# Fitting an antibody to a MafI family immunity protein

A surface that mixes charges with greasy patches poses a chemical problem: a binder must cover the patches while replacing the water that the charged groups give up. This site, on a MafI family immunity protein from Propionibacteriales, sets glutamates and arginines beside a tyrosine and several prolines.

Target sequence: MDLTSYEEIAGQLHGLLIRLDDRLPGKDITLIAEFIDANELGLALEQMADVLSEDEQPLAPDERADMLALVERMQMGNRVAGALRYCPPK

Starting antibody Fv: VH: DVQLVESGGGLVQPGGSRKLSCAASGFTFSKYIMHWVRQAPEKGLEWVAYIGKNGKYKYYADTVKGRFTISRDNPKNTLFLQMTSLRSEDTAMYYCARDINYPPGQLDDNPVWGAGTTVTVSS VL: DIQLTQSPASLAVSLGQRVTISCRASESLGLASLSFIQWYQQKPGQPPKLLIYANSNLASGVPARFSGSGSGTDFSLNIHPVEEDDIAMYFCQQESIESHTFGGGTKLEIK

Structure prediction before any mutation:
Amino acid sequence: MDLTSYEEIAGQLHGLLIRLDDRLPGKDITLIAEFIDANELGLALEQMADVLSEDEQPLAPDERADMLALVERMQMGNRVAGALRYCPPK
Amino acid sequence: DVQLVESGGGLVQPGGSRKLSCAASGFTFSKYIMHWVRQAPEKGLEWVAYIGKNGKYKYYADTVKGRFTISRDNPKNTLFLQMTSLRSEDTAMYYCARDINYPPGQLDDNPVWGAGTTVTVSS
Amino acid sequence: DIQLTQSPASLAVSLGQRVTISCRASESLGLASLSFIQWYQQKPGQPPKLLIYANSNLASGVPARFSGSGSGTDFSLNIHPVEEDDIAMYFCQQESIESHTFGGGTKLEIK
Repeated sequence: MDLTSYEEIAGQLHGLLIRLDDRLPGKDITLIAEFIDANELGLALEQMADVLSEDEQPLAPDERADMLALVERMQMGNRVAGALRYCPPK
Repeated sequence: DVQLVESGGGLVQPGGSRKLSCAASGFTFSKYIMHWVRQAPEKGLEWVAYIGKNGKYKYYADTVKGRFTISRDNPKNTLFLQMTSLRSEDTAMYYCARDINYPPGQLDDNPVWGAGTTVTVSS
Repeated sequence: DIQLTQSPASLAVSLGQRVTISCRASESLGLASLSFIQWYQQKPGQPPKLLIYANSNLASGVPARFSGSGSGTDFSLNIHPVEEDDIAMYFCQQESIESHTFGGGTKLEIK
């Protein structure tokens, strides 16, 4: 993965943090942002999905699609997609 | 050691009501999505309903919407299916099933099915 | 609810042959790695047993001669080589957020 791709994915993850801030506790937002800043982009997305899943937080179709597009782009398998199964539609 | 035991089946008249129970043991019940699945004699499997971990979100097959209610009592490790307005086509073996768990760290977490309880709707 | 259409409804094969069972969804389930489609085996008088989960993952304790594949609307279960213990009904199931429907089933017999 080239440097441009890392920067684009990090930007998309920061955008998701803003869009989801009403559904993520502040401590988790801080941790996810630290993962993004440390270039642990997979861990950032995993943490985001795990927190949403554990609390069964609702996701709009575009929020779900954007997270799943990142799964595909980072070739992360089905862990995140599996966790998002517990998130109801918004 | 993981076990699901259904109860509450039996013979009921059309239009009647029945509440099924499923007692869970050997696992942390509140961490799993739970299902009811039915199978009429010599027929295929039909998904009936599923319920989220904390009981807030409930989903039903089109064939039972408005007549059946799924619920759970997590402190008592029990899943329920309240059936009303029963019809002859509701006659089936009803299975309680634990869903596959996708959170990390649950590597050998296959779904678990009970042996079922039979509901017969007949006049 | 998403409808799943299985084919064939029944088949008979010789031991050692390859079997492919199809499952077609009424709407796309997405990419292969994101498709939550399961395959179950059911023998008479028993509850179903999971073979494959999330399209292509082998369930614990299931022999590697079972495999799953597909994407979009088209999914398949492959059994190779077929053994006598494989005489059973086979069901696909999808787990979308709002429904967890099953296919109509496929009966496998050995000639």

Structures and outcomes here are a model's presumably sensible guesses, and none has been measured. Numbering is sequential along each chain. Antibody residues are marked heavy or light, and all others belong to the target. Each candidate is compared with the parent, the best design so far.

## 1. Two tryptophans and an aspartate

The mutations are heavy tyrosine 57 to tryptophan, heavy proline 104 to aspartate and light phenylalanine 36 to tryptophan. The tyrosine rests on Pro88, the proline grazes Asp50, and the phenylalanine covers Ala81, Gly82 and Arg85. What do larger rings bring?

The set is predicted to be neutral, so the parent stays. Heavy Trp57 hydrogen-bonds to the Glu56 backbone while light Trp36 loses Gly82, so gains and losses may cancel.

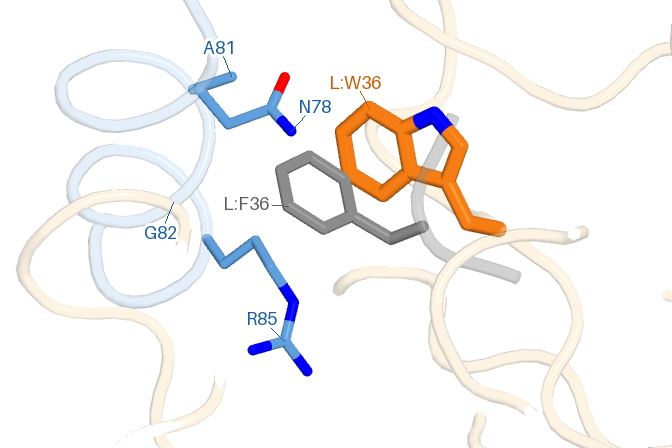
Light phenylalanine 36 to tryptophan near Ala81, Gly82 and Arg85, with the old side chain gray, the new orange and the target blue. Each close-up shows one of several predicted models, with close polar atoms joined by dashes; some don't hold up in repeat predictions, and the text doesn't count them.

## 2. The heavy loops

Next come heavy glycine 52 to phenylalanine, isoleucine 100 to tryptophan and proline 104 to arginine. The glycine grazes Glu56, the proline grazes Asp50, and the isoleucine's backbone bonds to Tyr86. How does the site take the bulk?

This candidate comes out far ahead in the prediction and becomes the parent. The pose shifts: heavy Phe52 spans Glu56, Tyr86, Cys87 and Pro88, heavy Trp100 covers Gly82 and Arg85, and heavy Arg104 forms a salt bridge with Glu54. Filled space and paired charges plausibly both help, though no mutation is tested alone.

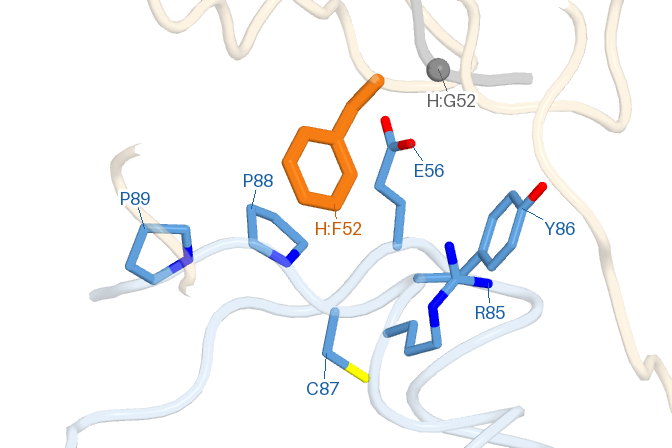
Heavy glycine 52 to phenylalanine beside Glu56, Tyr86, Cys87 and Pro88.

## 3. Methionines

Heavy isoleucine 33, phenylalanine 52 and tyrosine 59 each go to methionine, and heavy lysine 31 to tyrosine. The isoleucine packs against Tyr86, the lysine brushes it, the phenylalanine spans Glu56 and Tyr86 through Pro88, and the tyrosine meets Pro89. How do flexible chains compare?

They are predicted, as a set, to impair binding. Heavy Met52 loses Glu56 and Cys87, and heavy Met59 lets go, suggesting that flat rings fit better.

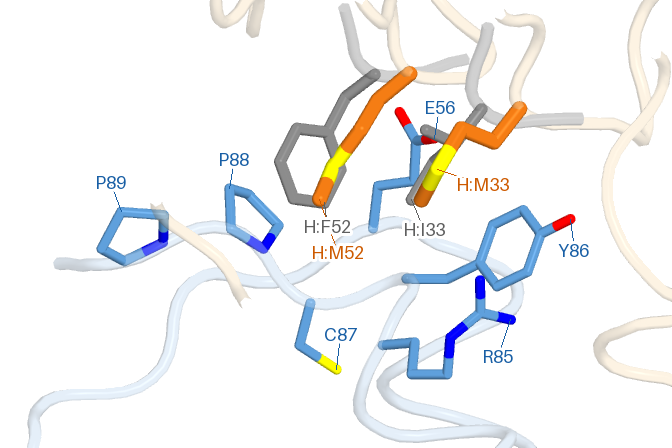
Heavy phenylalanine 52 and isoleucine 33 to methionine near Glu56, Tyr86 and Pro88.

## 4. Three tyrosines and a glycine

The heavy chain takes tyrosine 32 to valine, tyrosine 57 to aspartate, tyrosine 102 to isoleucine and glycine 105 to proline. In order, these graze Tyr86, rest on Pro88, cover Arg79 and Gly82, and brush Arg79. What follows?

The prediction is strongly deleterious. Heavy Ile102 makes no lasting contact, and heavy Trp100 loses its backbone bond to Tyr86, perhaps because the new proline distorts their loop.

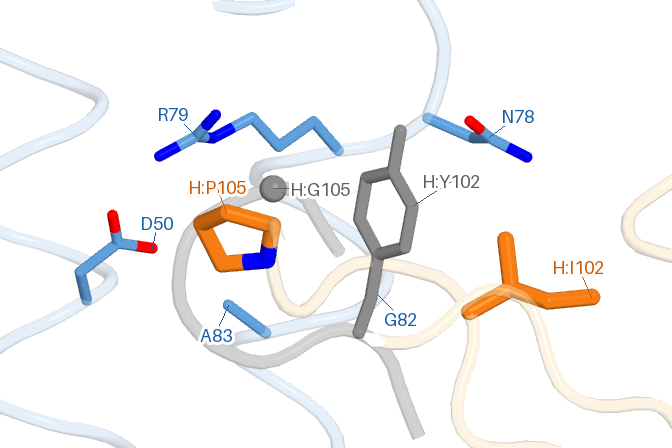
Heavy tyrosine 102 to isoleucine and glycine 105 to proline near Arg79 and Gly82.

## 5. Around Tyr86 and Pro89

Here heavy isoleucine 33 to valine, tyrosine 59 to arginine and asparagine 101 to serine join light serine 33 to phenylalanine. The isoleucine and asparagine touch Tyr86, the tyrosine touches Pro89, and the light serine is free. How does this fare?

It falls far behind in the prediction. Heavy Arg59 and Ser101 disengage, and heavy Val33 lacks the backbone bond to Tyr86. The shorter side chains probably cradle that ring less well.

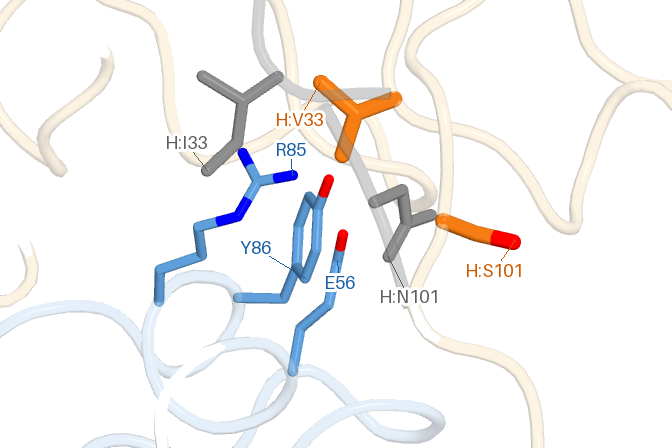
Heavy isoleucine 33 to valine and asparagine 101 to serine near Tyr86.

## 6. Around Arg85

Heavy tyrosine 32 to methionine and aspartate 99 to valine accompany light phenylalanine 36 to asparagine and tyrosine 53 to threonine. Respectively, the originals graze Tyr86, pair with Arg85, cover Ala81 and Arg85, and hydrogen-bond to Asn78. What is the effect?

Binding is predicted to be severely impaired. Heavy Val99 and light Asn36 lose contact, and light Thr53 hardly reaches Asn78. Depriving Arg85 of both a countercharge and a covering ring is a likely cost.

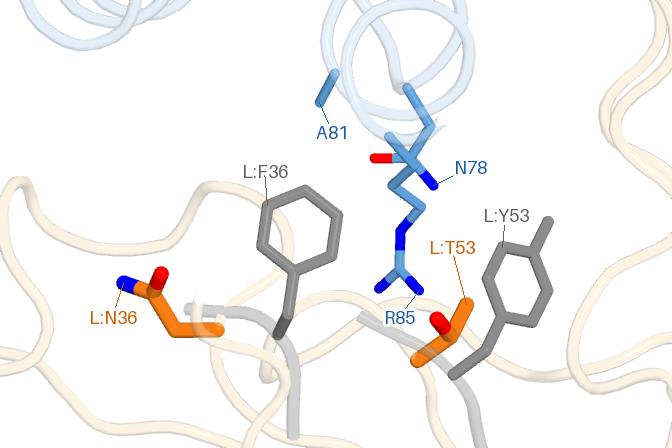
Light phenylalanine 36 to asparagine and tyrosine 53 to threonine near Asn78, Ala81 and Arg85.

## 7. Histidine and threonine

Heavy lysine 31 to histidine changes a residue brushing Tyr86, and heavy phenylalanine 52 to threonine changes one spanning Glu56 and Tyr86 through Pro88. What becomes of the complex?

The pair is predicted to be highly deleterious. The model cannot place the antibody reliably, so new contacts are unknown, though losing the ring is the natural suspect.

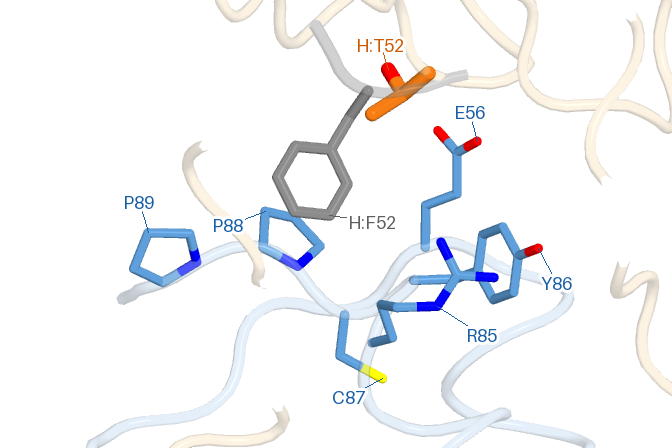
Heavy phenylalanine 52 to threonine, shown with Glu56, Tyr86 and Pro88.

## 8. One mutation per chain

Heavy asparagine 54 to serine is paired with light alanine 32 to leucine. The asparagine bonds to Glu56 through backbone and side chain, while the alanine is free. Does the exchange matter?

It is predicted to be beneficial, and both mutations enter the parent. Heavy Ser54 keeps both bonds, and light Leu32 has no stable contact. Heavy Tyr57 now reaches Glu56, possibly because serine leaves more room.

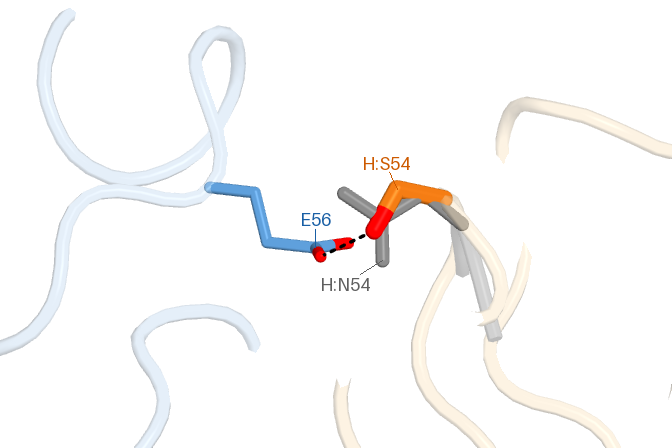
Heavy asparagine 54 to serine beside Glu56.

## 9. Two different rings

The candidate carries heavy serine 54 to histidine and tryptophan 100 to tyrosine. The serine bonds to Glu56; the tryptophan lies on Arg85, with backbone bonds to Arg85 and Tyr86. Which way does it go?

It comes out far behind in the prediction. Heavy His54 loses the side-chain bond to Glu56, and heavy Tyr100 the backbone bond to Arg85. Packing apparently does not make up for them.

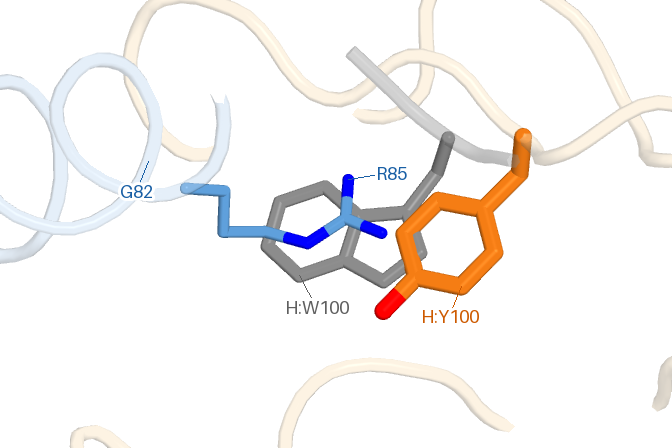
Heavy tryptophan 100 to tyrosine near Gly82 and Arg85.

## 10. Polar groups beside Tyr86

Heavy tyrosine 32 to histidine and isoleucine 33 to aspartate alter residues that respectively graze and grip Tyr86. How is a charge received here?

The change is predicted to impair binding. Heavy Asp33 still touches Tyr86 but loses its backbone bond and sits near Glu56, where like charges probably repel.

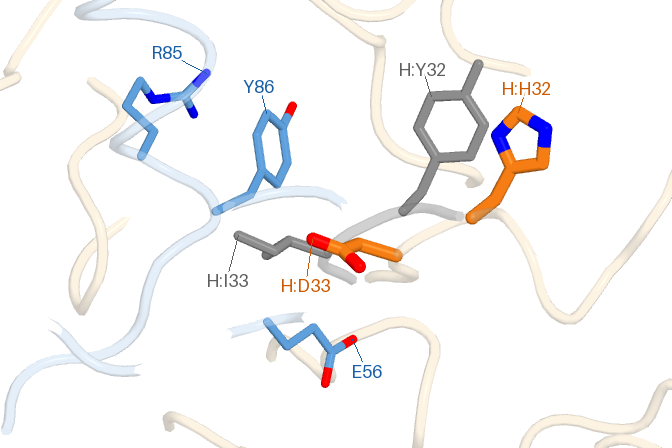
Heavy isoleucine 33 to aspartate and tyrosine 32 to histidine near Glu56 and Tyr86.

## 11. Smaller side chains

Heavy phenylalanine 52 to isoleucine and serine 54 to alanine come with light alanine 54 to glycine. The phenylalanine spans Glu56 and Tyr86 through Pro88, the serine bonds to Glu56, and the light alanine grazes Asn78. What does trimming do?

The predicted effect is strongly deleterious. Heavy Ile52 misses Cys87 and Pro88, and heavy Ala54 has no hydroxyl for Glu56, so both packing and polar fit likely suffer.

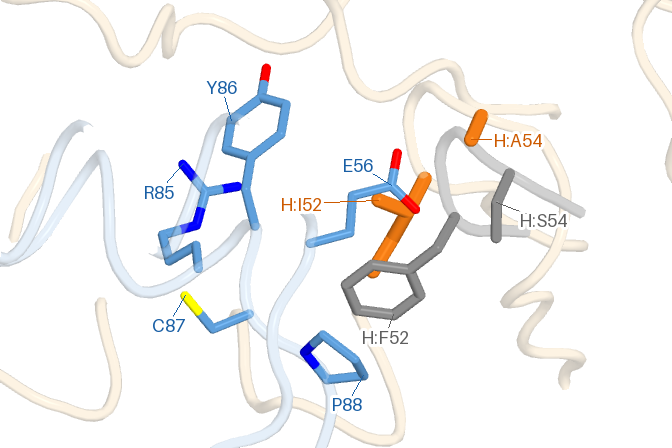
Heavy phenylalanine 52 to isoleucine and serine 54 to alanine near Glu56, Cys87 and Pro88.

## 12. Aliphatic replacements

Now heavy isoleucine 33 goes to alanine, tryptophan 100 to isoleucine and leucine 107 to proline. The isoleucine holds Tyr86, the tryptophan holds Arg85 and Tyr86, and the leucine is free. Where does this land?

It lands behind the parent in the prediction. Heavy Ala33 scarcely reaches Tyr86, and heavy Ile100 keeps only its backbone bond there, presumably leaving Arg85 less covered.

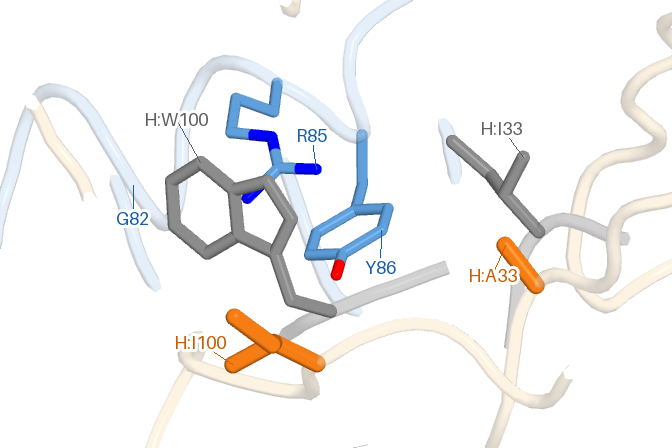
Heavy tryptophan 100 to isoleucine and isoleucine 33 to alanine near Arg85 and Tyr86.

## 13. Larger side chains

Heavy isoleucine 33 to tyrosine and tyrosine 59 to tryptophan join light glutamate 95 to tryptophan and isoleucine 97 to methionine. In order, the originals hold Tyr86, rest on Pro89, pair with Arg85, and touch Arg64 and Pro89. What does enlargement do?

It is predicted to impair binding greatly. All four keep their packing, but light Trp95 cannot form the salt bridge and heavy Tyr33 loses the backbone bond to Tyr86. Bulk seems a poor substitute for these polar links.

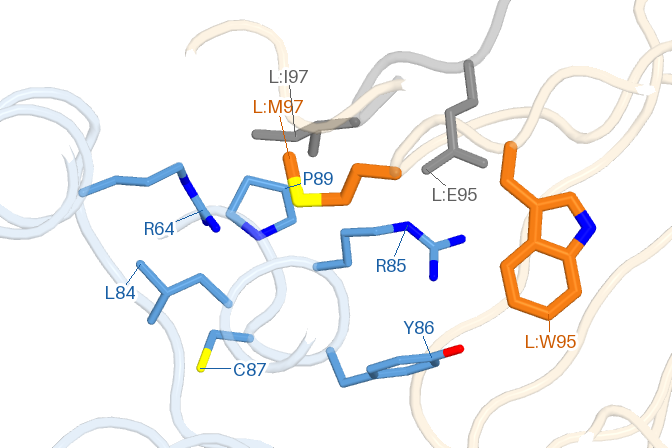
Light isoleucine 97 to methionine and glutamate 95 to tryptophan near Arg64, Arg85 and Pro89.

## 14. Around Glu56

The mutations are heavy lysine 53 to serine, tyrosine 57 to isoleucine and glycine 105 to glutamate, plus light phenylalanine 36 to methionine. The lysine bonds to Glu56 and the backbone of Ser53 and Glu54. The tyrosine covers Glu56 and Pro88, the glycine grazes Arg79, and the phenylalanine covers Ala81 and Arg85. How do the replacements do?

They come out far behind in the prediction. Heavy Ser53 bonds only to Glu56, likely being too short for the rest. Heavy Ile57 loses Glu56, and light Met36 merely brushes Arg85.

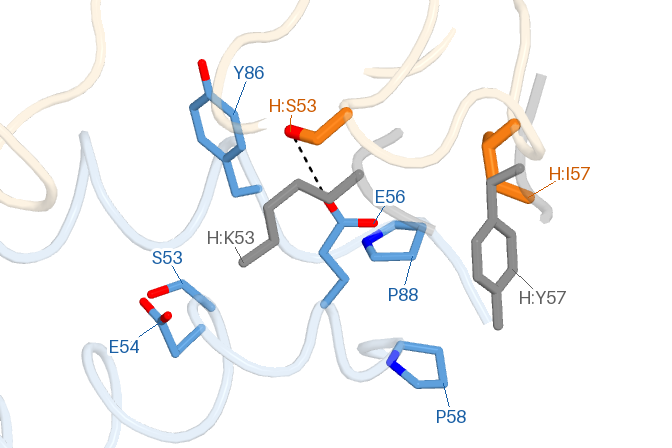
Heavy lysine 53 to serine and tyrosine 57 to isoleucine near the target's Ser53, Glu54, Glu56 and Pro88.

## 15. Away from direct contact

Heavy proline 103 to arginine accompanies light glycine 30 to serine, serine 96 to phenylalanine and serine 99 to proline. None of the originals steadily touches the target. Does anything change?

The set is predicted to improve binding and becomes the parent. The new residues make no lasting contacts either, so the cause is unclear. Altered loop shapes may explain why heavy Lys31 now pairs with Glu54, heavy Phe52 reaches Pro89 and heavy Tyr57 reaches Pro58.

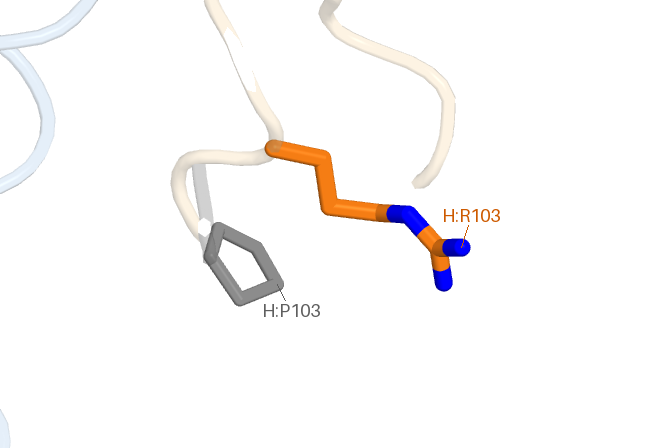
Heavy proline 103 to arginine, with no target residue near enough to draw.

## 16. The first light loop

Light leucine 31 to methionine and serine 33 to tyrosine alter residues that respectively pack against Ala65 and Leu68 and hydrogen-bond to Glu72. What is the balance?

The prediction is neutral, and the parent stays. Light Met31 loses Leu68, while light Tyr33 trades hydrogen bonds for packing on Val71 and Glu72, apparently a roughly even exchange.

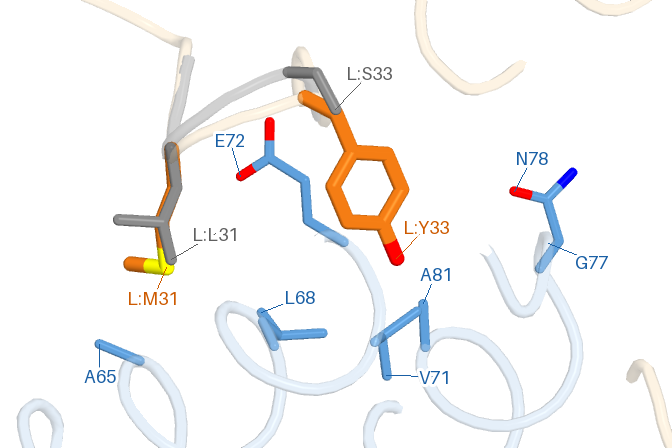
Light serine 33 to tyrosine and leucine 31 to methionine near Ala65, Leu68, Val71 and Glu72.

## What the target asks of a binder

The best design is candidate 15, which also carries the mutations of candidates 2 and 8. It comes out far ahead of the start, with a confidently predicted interface.

Final sequence: VH: DVQLVESGGGLVQPGGSRKLSCAASGFTFSKYIMHWVRQAPEKGLEWVAYIFKSGKYKYYADTVKGRFTISRDNPKNTLFLQMTSLRSEDTAMYYCARDWNYRRGQLDDNPVWGAGTTVTVSS VL: DIQLTQSPASLAVSLGQRVTISCRASESLSLLSLSFIQWYQQKPGQPPKLLIYANSNLASGVPARFSGSGSGTDFSLNIHPVEEDDIAMYFCQQEFIEPHTFGGGTKLEIK

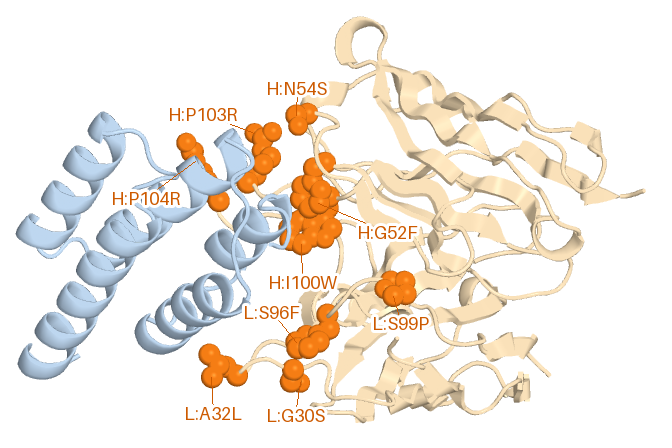
The final complex, with the target pale blue, the binder pale orange and side chains that differ from the start as orange spheres.

The predictions favor a close fit around Arg85, Tyr86 and the prolines beyond: phenylalanine at heavy 52, tryptophan at heavy 100, isoleucine at heavy 33 and aromatic rings at heavy 57 and 59. Arg85 is best met by two acids, heavy Asp99 and light Glu95. The acidic stretch at Glu54 and Glu56 suits lysines at heavy 31 and 53 and a small hydrogen-bond donor at heavy 54. Light-chain leucines cover the helix around Leu68, where there appears to be some latitude.

Most mutations were tried in groups, so individual credit is uncertain. Still, the predictions argue against replacing the central rings with smaller side chains, placing an acid at heavy 33 near Glu56, or trading Arg85's charged partners for hydrophobic residues.